Designing a minibinder against a Bacillota DNA-binding protein

A tyrosine near the C terminus of the target, a DNA-binding protein from Bacillota, is the landmark of this binding site. Hydrophobic side chains and lysines share its helix, and a glutamate-rich stretch from near the N terminus lies alongside. All structures and binding outcomes here are computed predictions, not laboratory measurements.

Target sequence: MEINTKAIGQRIREEREKLELSREEFAEILGLSDYYVGQLERGERQMSLPVLVNIAQCLHVSLDYLIFGSTPFEPSGVQENISFYNFLQNLDPELLSLLSKCSHDELELFKKLIKTILPYLGKKPVP

Starting binder, 87 residues: GAIPSRRARRRGRRAFRRNRPRFRRALRREVRGEEPEPVETEEDEIDLLGAIAARIVLLLRGMDPETPEALELADKVIMRAFILLLR

In the starting model, binder residues V57 on helix 2 and L73, K76 and V77 on helix 3 gather around target Y120. Binder R80 reaches between the target's two segments, while binder I3, R6 and R9 meet the acidic stretch. Each step modifies the baseline, meaning the best design so far.

Step 1. V57W/R61V, both on binder helix 2, ranks far worse than the baseline. V57 had nestled against target I117, Y120 and L121, and R61 had donated a hydrogen bond to the Y120 backbone. The variant has no reliable placement on the target. Tryptophan may be too large for the valine's space, and a valine side chain cannot form the hydrogen bond, but these effects cannot be separated.

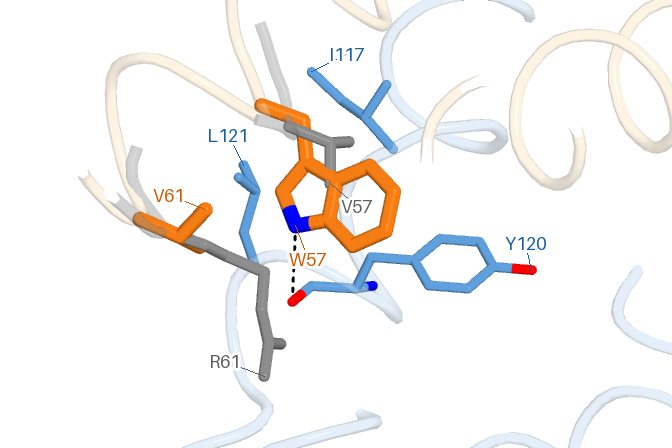
V57W/R61V beside target I117, Y120 and L121, with old side chains in gray, new ones in orange and target residues in blue. Only one of the repeated predictions is pictured each time, with dashes for its possible hydrogen bonds; some don't hold up in repeat predictions, and the text doesn't count them.

Step 2. With A2K/V57Y, predicted binding is much weaker. Binder A2, in the N-terminal loop, only grazed target E20, whereas V57 occupied the hydrophobic patch beside target Y120. Crowding by the new ring is a reasonable inference, although the bound arrangement is uncertain and the lysine may contribute.

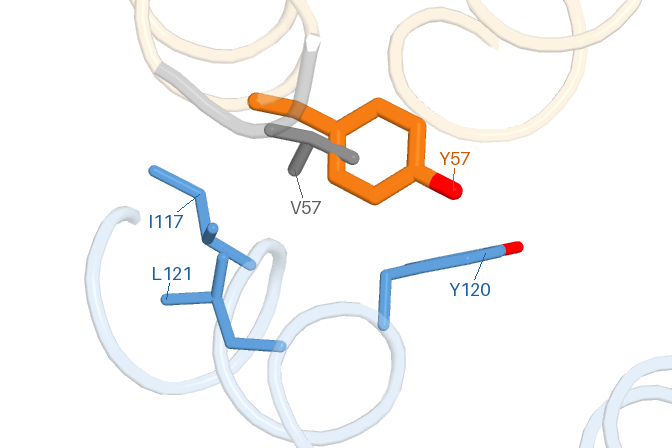
V57Y with target I117, Y120 and L121.

Step 3. R9M/R80Y underperforms badly in silico. Binder R9, on helix 1, formed a salt bridge with target E24. R80, on helix 3, paired with target E25 and hydrogen-bonded to the backbones of L19, E20, K115 and T116. No dependable complex emerges, plausibly because neither replacement offers arginine's positive charge or its fan of hydrogen-bond donors.

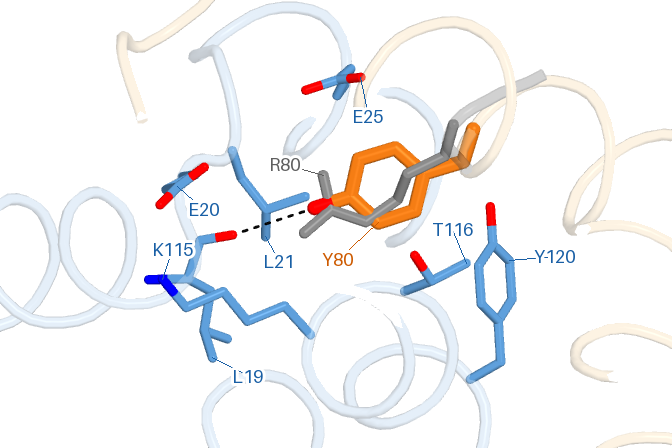
R80Y among target L19, E20, L21, E25, K115, T116 and Y120.

Step 4. R61Y alone is computed to be unfavorable. The binder gives up the flexible arginine that reached the backbone of target Y120. Tyrosine can also donate a hydrogen bond, but its rigid ring may hold the hydroxyl in an unsuitable place. The model is too uncertain to confirm this.

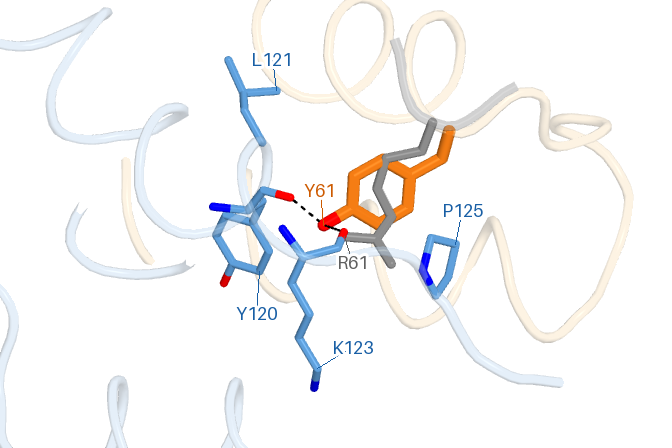
R61Y near target Y120, L121, K123 and P125.

Step 5. L73Y/A81N, on helix 3, gives a poorer predicted binder. L73 rested against target Y120, and A81 lightly brushed target T116. Both changes add bulk and polarity, and asparagine suits a helix less well than alanine. Either could be responsible, and there is no trustworthy bound structure to decide between them.

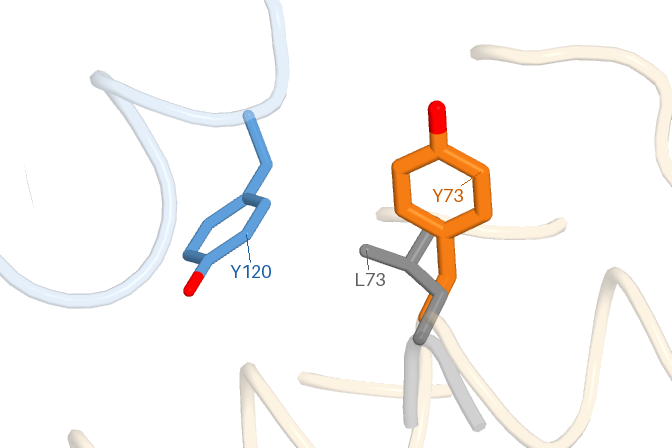
L73Y next to target Y120.

Step 6. L60W/K76Y/V77L/R87W ranks worse. Binder L60 lay against target L121, and K76 and V77 against Y120, while K76 and R87 formed salt bridges with target E28 and E20, respectively. The variant's position is unresolved. Removing positive charges while enlarging packed side chains may spoil both electrostatics and fit. The starting design remains the baseline.

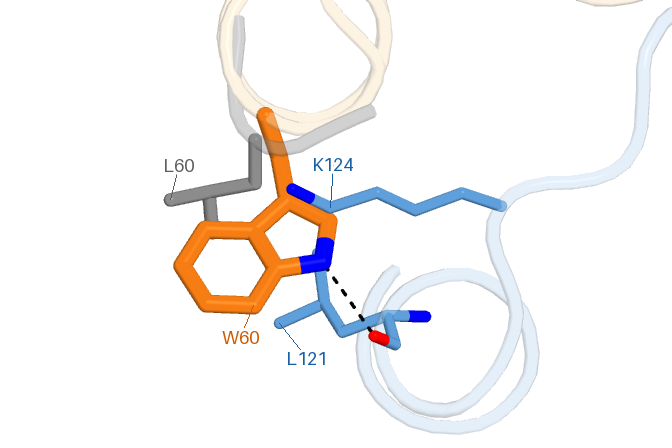
L60W with target L121 and K124.

Step 7. V39P/R61K/M79E/L85F outperforms the baseline in silico, and all four changes are carried forward. On binder helix 3, L85 touched only target K112, but F85 spreads across L109, K112 and L113. K61 preserves the hydrogen bond to target Y120, and positions 39 and 79 make no consistent contact before or after. Elsewhere, binder P4 and L84 gain packing against target E20 and K115, respectively, while R9 loses its salt bridge. Wider hydrophobic coverage by phenylalanine is an attractive explanation, though the step does not isolate it.

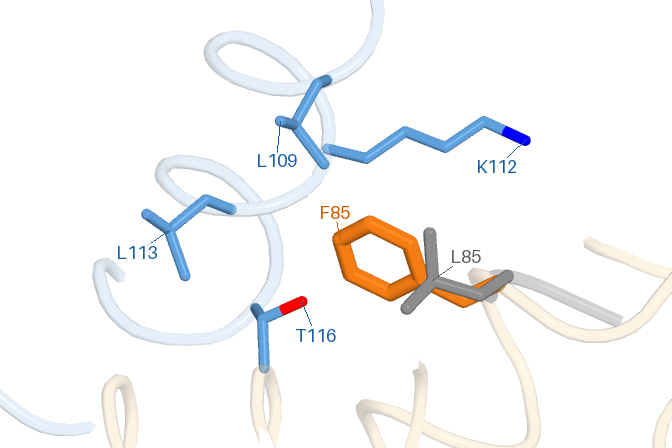
L85F alongside target L109, K112, L113 and T116.

Step 8. Predicted binding is far weaker after R80A/F85W. Alanine cannot supply the salt bridge or hydrogen bonds of binder R80, and tryptophan may overfill the space F85 occupied by target L109, K112 and L113. With no credible docking of the variant, the share of each change is unknown.

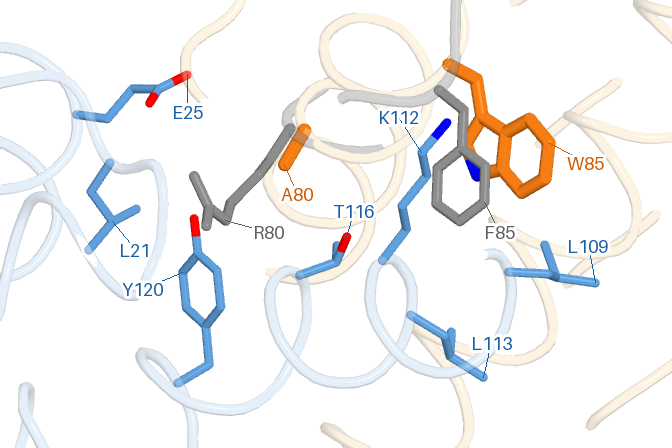
R80A/F85W with target L21, E25, L109, K112, L113, T116 and Y120.

Step 9. V57N/R80F is computed to be strongly unfavorable. A polar amide replaces the binder valine that faced target I117, Y120 and L121, and a nonpolar ring replaces the arginine that faced E25 and backbone carbonyls. Both look like chemical mismatches, although the prediction settles on no clear binding mode.

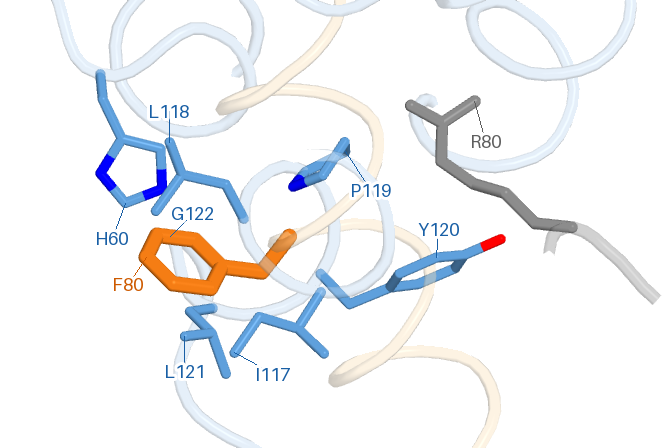
R80F, superimposed on the earlier design's pose, with target H60 and I117 through G122.

Step 10. I78A ranks better and becomes the baseline. This helix 3 position has no persistent contact with the target as either residue. Binder R87 no longer sits close to target K112, which may ease repulsion between positive charges, but the contacts offer no direct explanation.

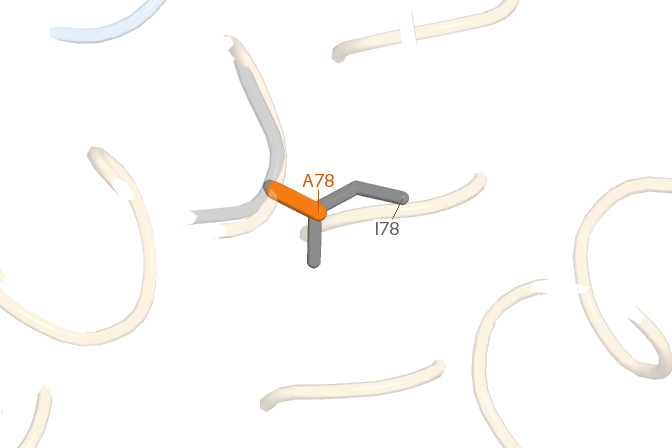
I78A, with no target residue near enough to be drawn.

Step 11. G12A/L60F yields a better predicted binder, and both changes are kept. On helix 2, F60 leans on target L121 as the leucine did, now with a broad aromatic face. Position 12 stays out of the interface, but alanine may steady helix 1 relative to glycine. Binder I83 also gains contact with target E25, while P4 leaves target E20. Either change could account for the gain.

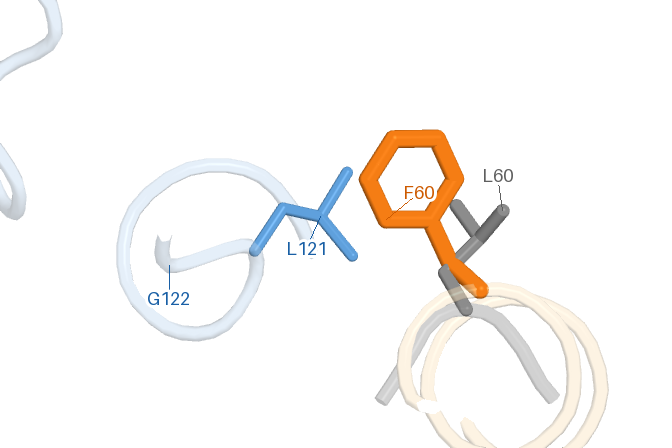
L60F beside target L121 and G122.

Step 12. A2H/G62W, both in binder loops, underperforms in silico. H2 skims target E20 just as alanine did, and position 62 finds no lasting partner either way. The contacts do not explain the decline, though the loop may need glycine's backbone freedom.

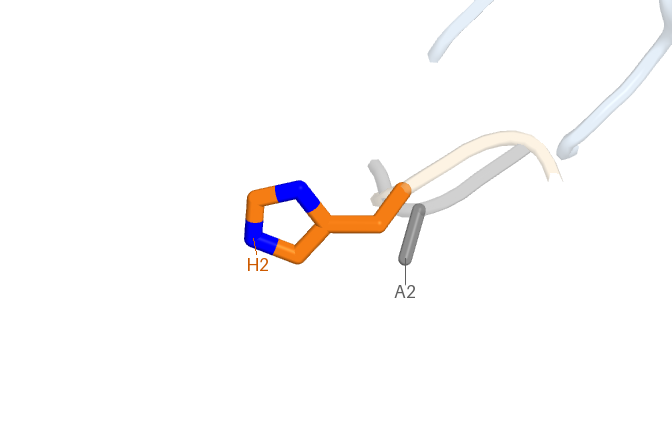
A2H, with no target residue within drawing range.

Step 13. G1S leaves predicted binding essentially unchanged and is not adopted. The binder's first residue had only a glancing contact with target E17, and serine makes no steady one, consistent with a chain end that contributes little.

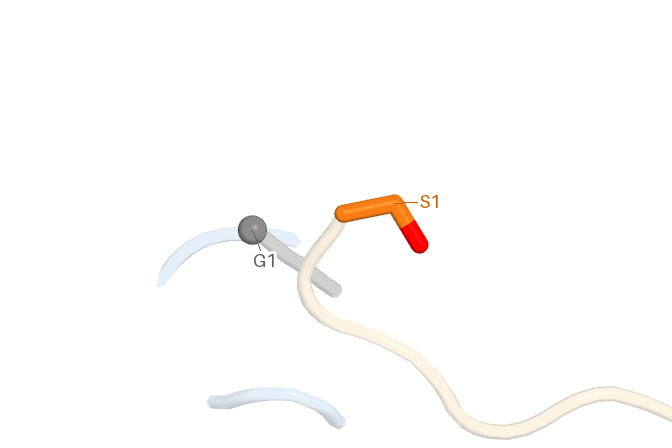
G1S, with the old binder overlaid on the new pose and no target residue close enough to show.

Step 14. R80L, made alone, ranks far worse. Leucine retains the packing against target L21 and T116 but loses the E25 salt bridge and the hydrogen bonds to the L19, E20 and K115 backbones. Binder I3 also slips off target L21 and S22, and the intermittent salt bridge from R9 to target E24 is lost. A new pairing of binder R13 with target E25 does not compensate. Since local packing survives, the result suggests that R80 matters chiefly for its charged, hydrogen-bonding tip, which also fits the variants with tyrosine, alanine and phenylalanine here.

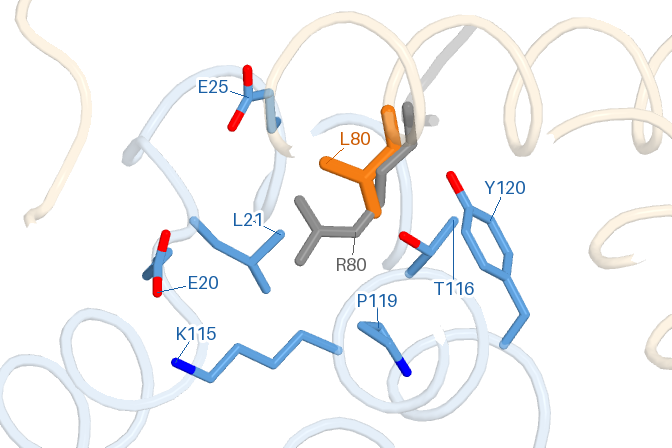
R80L among target E20, L21, E25, K115, T116, P119 and Y120.

Step 15. I3V/L49Q/F60L/K61V is a much poorer predicted binder. In the baseline, I3 lies along target E17, E20, L21 and S22, L49 touches L109, F60 touches L121, and K61 bonds to the Y120 backbone. The changes trim nonpolar surface, make one hydrophobic contact polar and remove the donor at position 61. The variant cannot be placed with confidence, and no single change can be blamed.

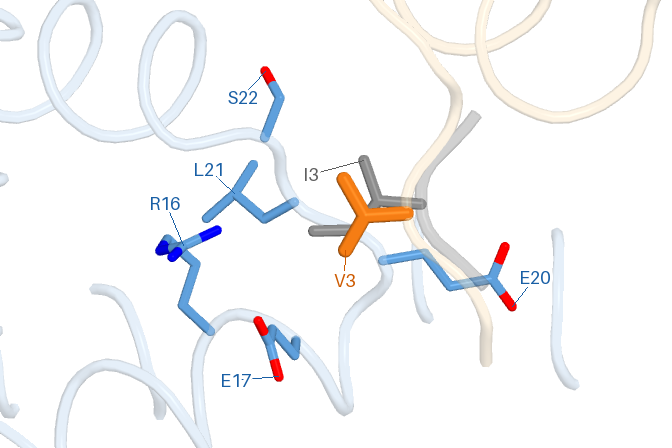
I3V, mapped onto the earlier design's pose, near target R16, E17, E20, L21 and S22.

Step 16. With I3V/K61W, predicted binding is stronger, and the pair enters the baseline. Binder V3 keeps the same partners as isoleucine. W61 retains the hydrogen bond to the target Y120 backbone and also lies along L121, G122, K123, K124 and P125. Binder L73 gains contact with target P125, while L49 loses target L109. Tryptophan is the likelier contributor, since its indole combines an NH donor with a wide surface for the target's C-terminal loop. Tyrosine's result in step 4, on an earlier baseline, suggests that ring shape and donor position matter beyond aromatic character.

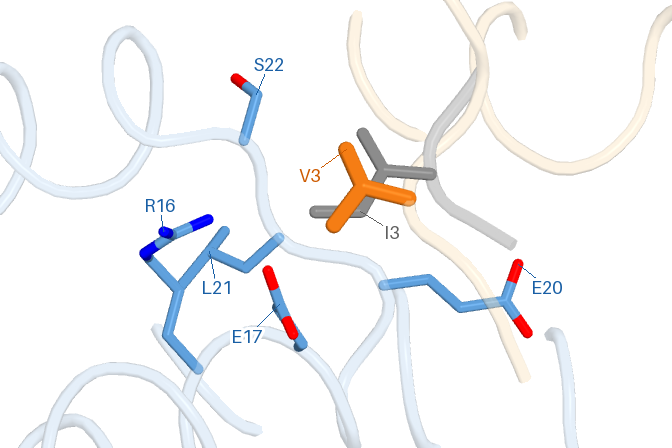
I3V with target R16, E17, E20, L21 and S22.

Step 17. V3P/F60V/W61A/L84R is computed to be highly unfavorable. Binder P3 and A61 lose their hold on the target, although V60 still reaches target L121. On helix 3, L84 had rested on target K115 and T116; R84 forms a salt bridge with E20 and hydrogen bonds to T116 and the E20 and K112 backbones. Binder L73 and K76 separate from target P125 and Y120, respectively. The new polar contacts and some added packing elsewhere apparently cannot repay these losses.

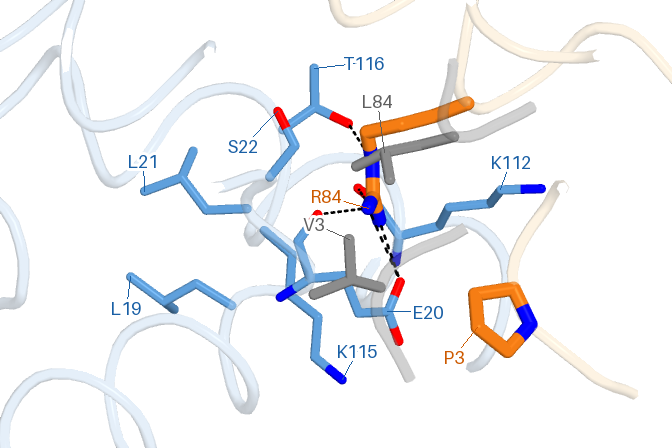
L84R and V3P with target L19, E20, L21, S22, K112, K115 and T116.

Step 18. W61A/L84R also ranks far worse, so these changes suffice for a large decline without V3P or F60V. Binder A61 again leaves the target's C-terminal loop uncovered, and V57, L73 and K76 lose contact with target L121, P125 and Y120, respectively. R84 pairs with target E20 but sits near the like-charged K115. Loss of the indole probably loosens the packing around target Y120, though the arginine may carry its own cost.

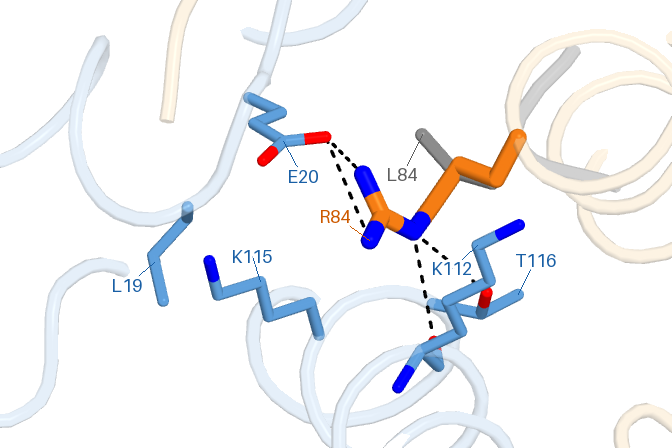
L84R near target L19, E20, K112, K115 and T116.

The best design overall comes from step 16. It carries I3V/G12A/V39P/L60F/R61W/I78A/M79E/L85F, ranks far better than the start and has a confidently predicted interface.

Final binder: GAVPSRRARRRARRAFRRNRPRFRRALRREVRGEEPEPPETEEDEIDLLGAIAARIVLLFWGMDPETPEALELADKVAERAFILFLR

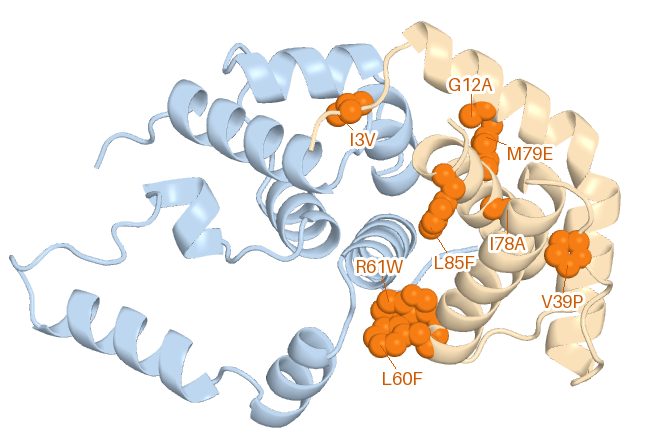
The final complex, with the target in pale blue, the binder in pale orange and side chains that differ from the start as orange spheres.

The predictions favor a binder that combines a polar anchor with fitted hydrophobic packing. The clearest requirement is arginine at binder position 80, pairing with target E25 and linking backbone carbonyls from both target segments. Around target Y120 and L121, the preferred design uses aliphatic V57, L73 and V77, together with F60 and the long side chain of K76. Tryptophan at binder position 61 supplies both a hydrogen bond and cover for the target's C-terminal loop. Binder L84 and F85 extend the packing along the target helix from L109 to T116, while a branched residue at position 3 and the positive R13 meet the acidic stretch.

The predictions argue against replacing binder R80 with an uncharged residue or putting tyrosine at position 61. Less directly, because these changes came with others, they also disfavor bulky or polar residues at 57, small ones at 61, and trading established nonpolar packing for an extra salt bridge.